# A nanobody against the helix and loop surface of POP5

This site on POP5, an oomycete subunit of ribonucleases P and MRP, posed an awkward chemical problem. A helical face mixing acidic and basic side chains with a small hydrophobic patch lay beside a loop bearing tyrosine and histidine. A binder had to cover the available carbon without stranding charged groups away from water. Both the structures and the outcomes described here were computed rather than measured.

Target sequence: MVRLKTRYLVVEATGSRKLAVKKEDILALIRESITKSYGDFGSGLSQYAFQVLYYNMKTRLAVIRCAREMCKMVETSLVFVTYVHNQDVSLRVARVCGKSSSVAYTQALL

Starting nanobody: EVQLQESGGGLVQAGGSLRLSCAASGRTDDLYGMGWFRQAPGKEREFVAEILLFVGYPYYADSVKGRFTISRDNAKNTVYLQMNSLKPEDTAVYYCAAASYGKNRYGYWGQGTQVTVSS

Folding the sequences together gives this model.
């Protein structure tokens, strides 16, 4: 059995001080960007290429889990997100982790 | 290069419903979001609702959640705002707006359609 390798992307959301973004919004924005960039096939892939595990509204840090081979597509798609909810927003990968224990520590730093 | 045409405004009694439409024409290939704003006399324009065009993910202002529904028909390049349980406070000019990829804000605007809710 081939062992599936997983990556955890720590993603920072930046924008106005009143930015009100939820985990579900981040998921939708990434799916929207993937669908735009990769067309009809991207629409199908965007539903299972990644999972948004956590989002902390105070630190504006999200944790995204994806398969190693999907990581670049997700990371590239973040670059094209520029606003949501009538507000400017930027999403960028601050850190890439191979272990969920590193993600748990980042989450605890809330 | 993108033109937006609103329709569906009018006069309605409180508690009633209206459905607004916004048709986009021109270079629509690069649009990723469309939405609605409103402006009452003497007030600043305020956000009402928006929808991401490829995945259909909606977002609403708190003042309209549960009463208004935004939807889209990509084959017609049209978005809709279904407004239910209308209140006199919803009286305003409603503007359609669109955002293209690579821009920070809504760059395209319609001329507006009047919605008047009588008590």
């Amino acid at each position: 059995m081939v062992r599936l390798k997983t990556r955890y992307l720590v993603v920072e959301a930046t924008g106005s001080r009143k930015l009100a973004v939820k985990k579900e919004d981040i998921l939708a924005l990434i799916r929207e960007s993937i669908t735009k960039s990769y067309g009809d096939f991207g629409s199908g892939l965007s539903q299972y290429a990644f999972q948004v595990l956590y989002y902390n509204m105070k630190t504006r840090l999200a944790v995204i889990r994806c398969a190693r081979e999907m990581c670049k597509m997700v990371e590239t798609s973040l670059v094209f997100v520029t606003y949501v909810h009538n507000q400017d927003v930027s999403l960028r990968v601050a850190r890439v982790c191979g272990k969920s224990s590193s993600v748990a520590y980042t989450q605890a730093l809330l | 290069e993108v033109q937006l045409q609103e329709s569906g405004g009018g006069l309605v009694q409180a508690g009633g419903s209206l459905r607004l439409s916004c048709a986009a024409s021109g270079r629509t290939d690069d649009l990723y979001g469309m939405g609605w704003f409103r402006q009452a006399p003497g007030k600043e324009r305020e956000f009402v609702a928006e929808i991401l065009l490829f995945v259909g993910y909606p977002y609403y202002a708190d003042s309209v959640k549960g009463r208004f529904t935004i939807s889209r028909d990509n084959a017609k390049n049209t978005v809709y705002l279904q407004m239910n349980s209308l209140k006199p406070e919803d009286t305003a000019v409603y503007y359609c707006a669109a955002a293209s990829y690579g821009k920070n804000r809504y760059g395209y605007w319609g001329q507006g359609t009047q919605v008047t809710v009588s008590s």

Numbering runs sequentially along each chain rather than following an antibody scheme. All mutations were in the binder, each variant being built on the working design, the best so far.

In the starting model, CDR2 lay across the target helix, CDR1 reached target K36 and Y83, and CDR3 met the target loop around Y83.

## CDR2 on the helix, and the neighbouring loops

Computed scoring placed D30G+F54G+Y59E far below the working design. Binder D30 had formed a salt bridge with target K36, F54 had covered target E32, T35 and K36, and Y59 had rested on target H85. No reliable pose emerged, plausibly because the glycines removed side-chain contacts and loosened the loops.

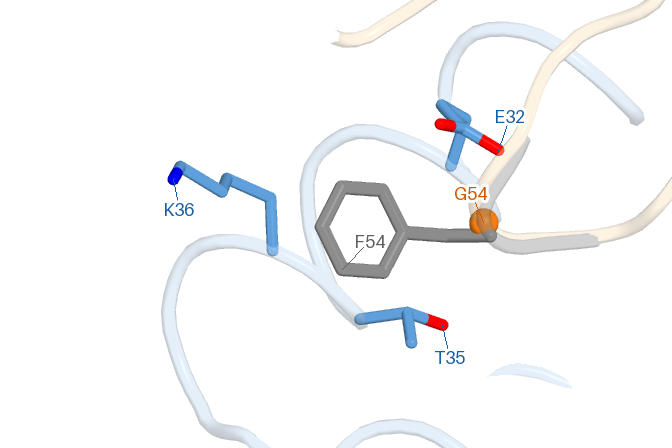
F54G overlaid on the earlier pose near target E32, T35 and K36, with the old side chain gray, the new orange and target residues blue. The close-ups each come from a single predicted structure, whose polar contacts are dashed; a bond that most other predictions lack is treated as absent in the text.

In L52Q+V55L+Y106V, the binder's predicted hold was much weaker, and its position uncertain. Binder L52 had sat on target A28, L29 and E32, V55 against target R31 and E32, and Y106 on target Y83. A polar amide on the hydrophobic patch was one possible cause.

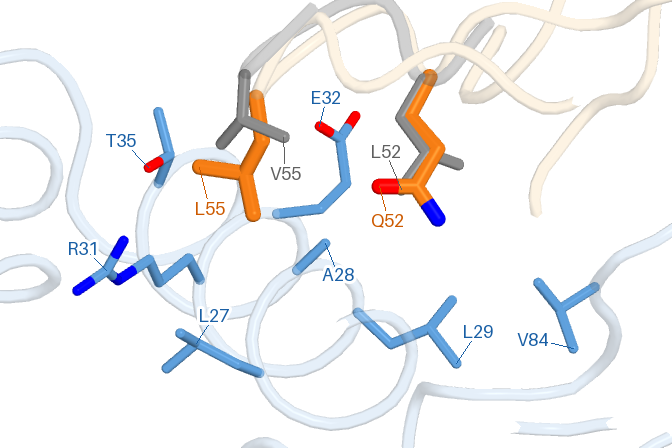
L52Q and V55L overlaid on the earlier pose, around target A28, L29, R31 and E32.

The predicted affinity of D30Q+L52P+A99S fell sharply, again without a dependable pose. Glutamine could not preserve the salt bridge, proline shortened and constrained the residue on the hydrophobic patch, and serine added polarity where binder A99 had met target Y83.

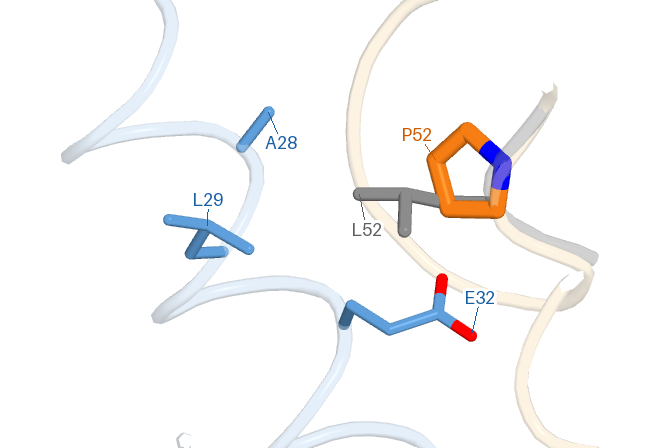
L52P overlaid on the earlier pose, beside target A28, L29 and E32.

In modelled binding, Y57M+Y101K was a step backward, with no settled placement. Binder Y57 had lain along target E24, D25 and A28, hydrogen bonding to D25, which methionine could not reproduce. Lysine replaced a ring touching target K36 and F80, perhaps bringing like charges together.

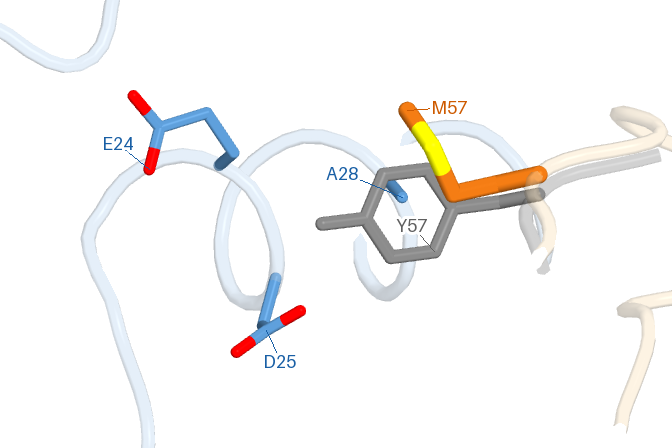
Y57M with target E24, D25 and A28.

D30V+V55H was predicted to leave the nanobody less able to bind. The pose was unresolved, but valine removed the charge facing target K36, and histidine may have been too bulky or polar for binder V55's place against target R31 and E32.

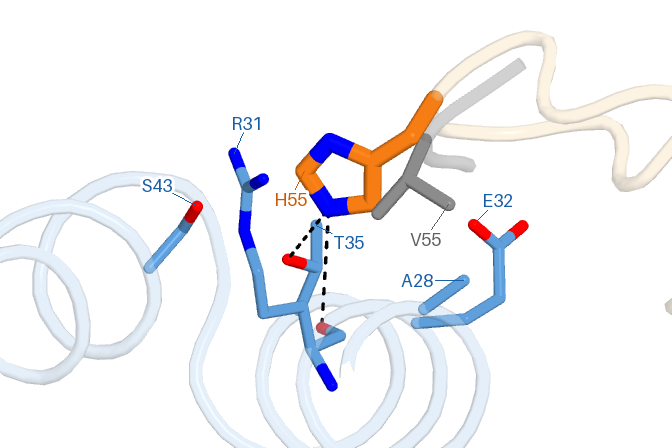
V55H among target A28, R31, E32 and T35.

Computed scoring put F54D+Y57R well beneath the working design, with no trustworthy pose. Arginine might have suited the target's acidic E24 and D25, but aspartate set a negative charge where binder F54 had covered target E32, a likely repulsion.

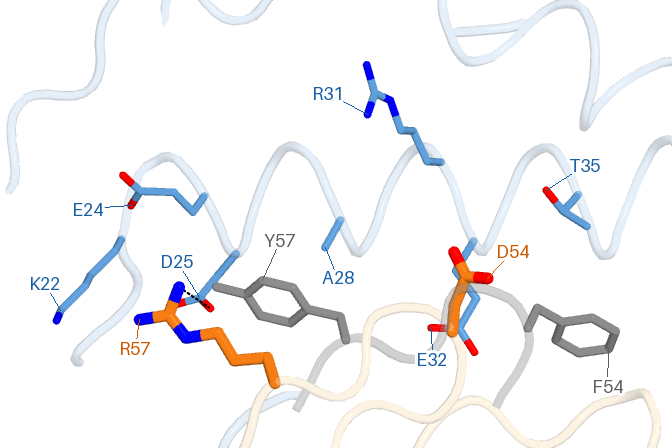
Y57R and F54D along target E24, D25, A28, E32 and T35.

## The Y83 loop and the K36 end of the target helix

With D30S+Y106F, the predicted hold was essentially unchanged. Serine only grazed target K36, while phenylalanine kept the contact with target Y83. Apparently neither the salt bridge nor the tyrosine hydroxyl was essential.

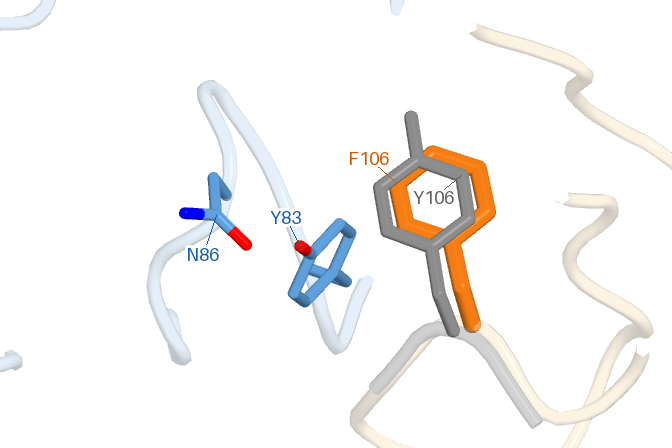
Y106F beside target Y83 and N86.

The expected affinity of F54Y+A99K decreased, and no convincing pose was found. A hydroxyl was added to the ring over target E32, T35 and K36, and a long cation replaced the methyl against target Y83. Either may have been costly to bury.

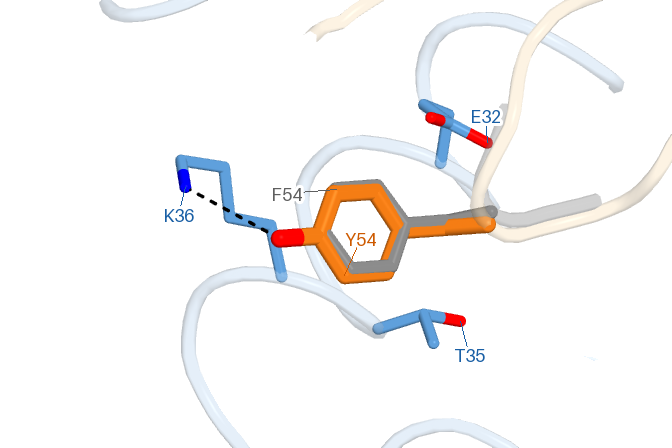
F54Y with target E32, T35 and K36.

For predicted binding, F54L+A99Q was an improvement, and it became the working design. Binder L54 kept the packing on target E32, T35 and K36 and the backbone hydrogen bond to E32, while Q99 still lay against target Y83. These unchanged partners did not explain the gain, and neither mutation was tested alone.

In this model, binder Y32 rested on target E32, Y101 gained a hydrogen bond to target S33, and Y106 only brushed the target loop.

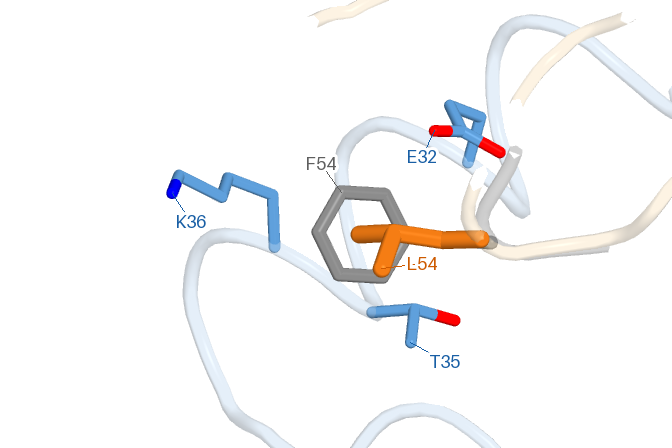
F54L against target E32, T35 and K36.

## The helix patch and the aromatic residues around it

L52F+L53G+Y57N was expected to leave the nanobody far less able to bind, and its placement was unclear. Binder L53 had scarcely reached target E32, but glycine may have slackened CDR2. Phenylalanine enlarged the residue on target A28 and L29, while asparagine gave up the ring along target E24 and D25.

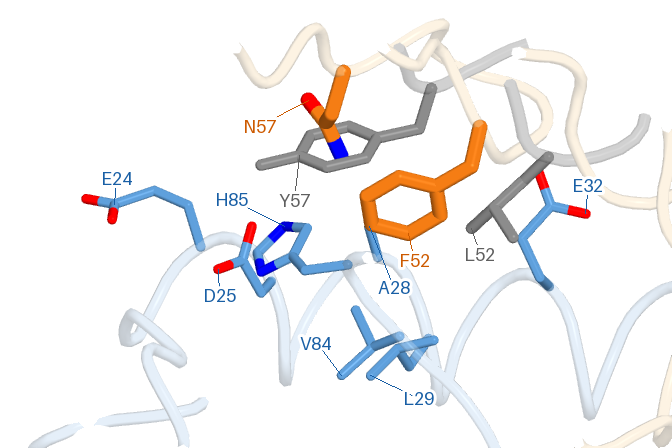
L52F and Y57N near target E24, D25, A28, L29 and E32.

Computed scoring set Y32R+E50R+Y106Q far below the working design, without a credible pose. Binder Y32 had touched target E32, and Y106 had contributed little contact. Binder E50 had hydrogen bonded to the backbone of target H85, an arrangement that a longer, oppositely charged arginine could have disrupted.

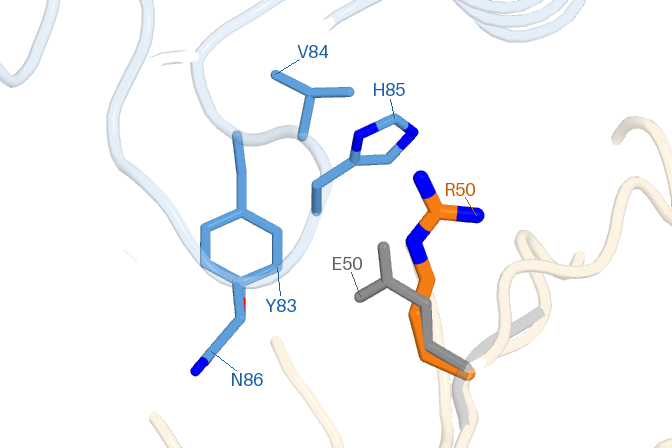
E50R overlaid on the earlier pose, beside target Y83, V84, H85 and N86.

In L52I+Y101F+Y106P, the modelled hold was much weaker and the pose indeterminate. Isoleucine moved a branch toward the backbone at the hydrophobic patch, and phenylalanine lacked the hydroxyl for bonding to target S33. Proline may have distorted CDR3 even from a peripheral position.

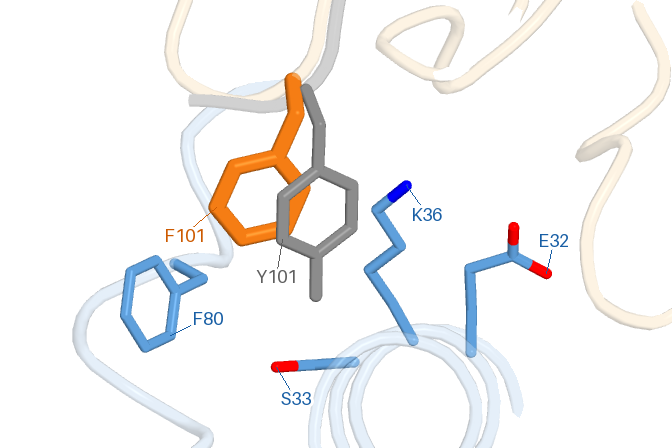
Y101F overlaid on the earlier pose, with target E32, S33, K36 and F80.

The predicted affinity of L52R+Y101H+Y106M dropped steeply, with no stable placement. Arginine brought charge to target A28 and L29, histidine offered a smaller ring to target K36 and F80, and methionine replaced a marginal contact. Every variant altering binder L52 had fared much worse, although always with other mutations present.

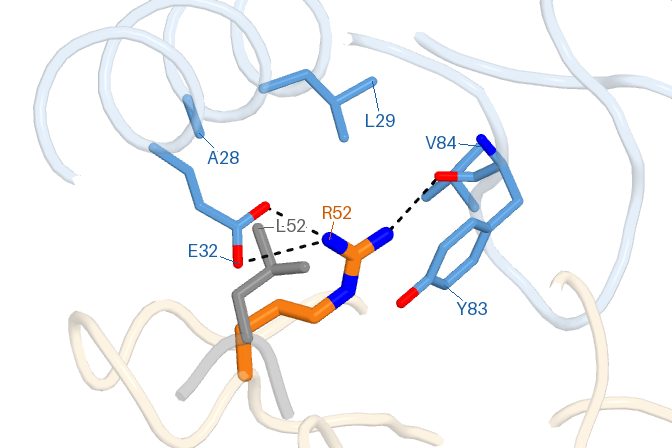
L52R near target A28, L29, E32 and Y83.

In computed binding, Y57F+Y101I was a setback. Binder F57 still lay along target E24, D25 and A28, and I101 on target K36 and F80, but the hydrogen bonds to target D25 and S33 disappeared, as did binder D30's salt bridge. Packing alone seemingly could not make up for these combined losses.

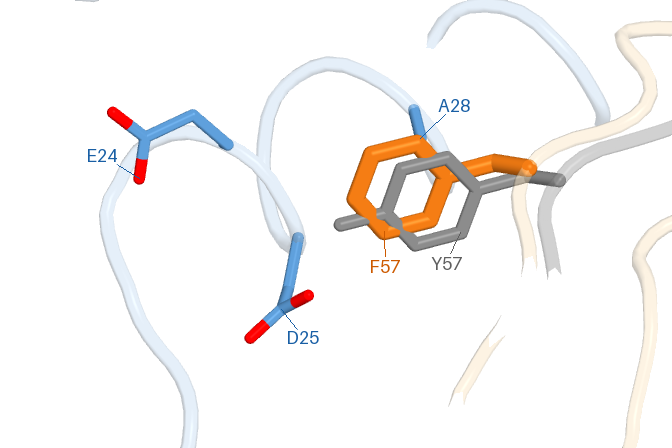
Y57F along target E24, D25 and A28.

Y59W+Y101S was predicted to leave the nanobody about as able to bind, so it was not kept. Where binder Y59 had touched only target H85, tryptophan packed on target D25, L29, V84 and H85, hydrogen bonding to D25 and H85. Serine gave up nearly all contact and binder D30's salt bridge went, although binder L31 gained a backbone hydrogen bond to target K36. Gains and losses may have cancelled.

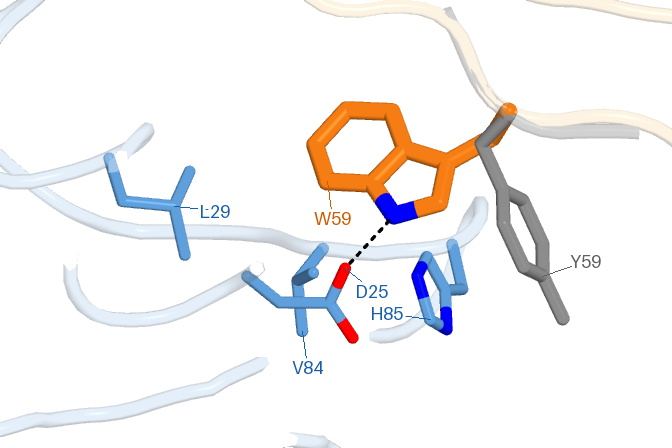
Y59W among target D25, L29, V84 and H85.

## Around target E32

Computed scoring ranked Y32V+V55H+Y106Q far beneath the working design, with no clear pose. Valine shortened the binder's reach toward target E32, histidine again replaced the compact residue against target R31 and E32, and glutamine removed a ring near target Y83. Thinner cover on E32 and crowding at binder position 55 were both plausible causes.

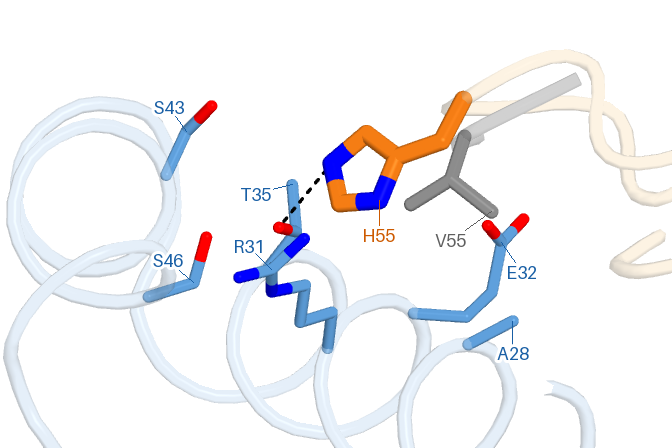
V55H near target A28, R31, E32 and T35.

With Y32R+Y101W+G102S, the predicted hold was much stronger, and this became the working design. Binder R32 kept the packing on target E32, adding a salt bridge to it and a hydrogen bond to the backbone of target Y83. Binder W101 covered target E32 and K36, relinquishing S33 and F80. Binder G102 had grazed target T82, whereas serine made no lasting contact.

Elsewhere, binder N104 gained packing on target Y83, while binder D29 and D30 lost their bonds to target K36 and L52 left target A28. Pairing and covering target E32 was an attractive explanation, but no mutation was isolated. Y32R had also appeared in a much poorer variant, so its companions evidently mattered.

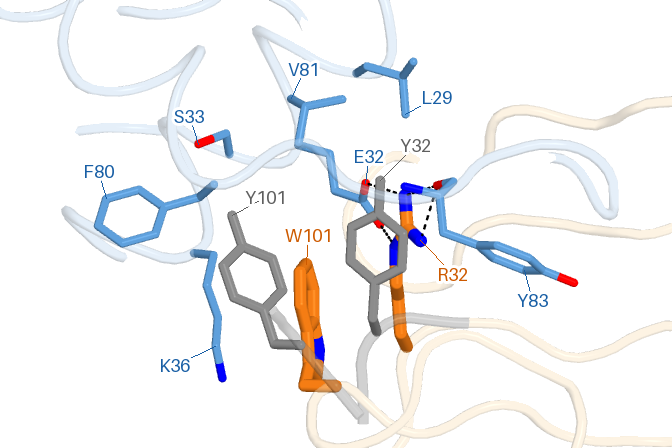
Y101W and Y32R around target E32, K36, F80 and Y83.

## What the site asks of a binder

The best design overall carried Y32R+F54L+A99Q+Y101W+G102S. Its predicted binding was far better than the start's, with moderate confidence in the interface.

Final sequence: EVQLQESGGGLVQAGGSLRLSCAASGRTDDLRGMGWFRQAPGKEREFVAEILLLVGYPYYADSVKGRFTISRDNAKNTVYLQMNSLKPEDTAVYYCAAQSWSKNRYGYWGQGTQVTVSS

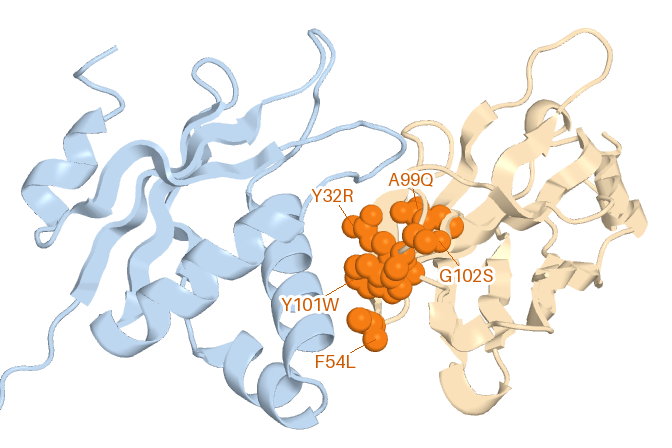
The final complex, with the target pale blue, the binder pale orange and side chains differing from the start as orange spheres.

The predictions favored surrounding target E32 with an arginine at binder position 32, aliphatic side chains at 52, 54 and 55, and tryptophan at 101. They also favored a tyrosine at binder 57, offering both ring and hydroxyl to the target's acidic E24 and D25. On the target loop, binder E50 and an aromatic at 59 met H85, while binder Q99, N104 and R105 packed on Y83.

The salt bridge from binder D30 appeared dispensable, and binder K65 remained near target K22, an unresolved pairing of like charges. The predictions disfavored variants that replaced binder L52, put glycine or aspartate at 54 or histidine at 55, reversed the charge at 50, or removed the hydroxyl at 57. Because mutations always came in groups, these preferences remained inferences.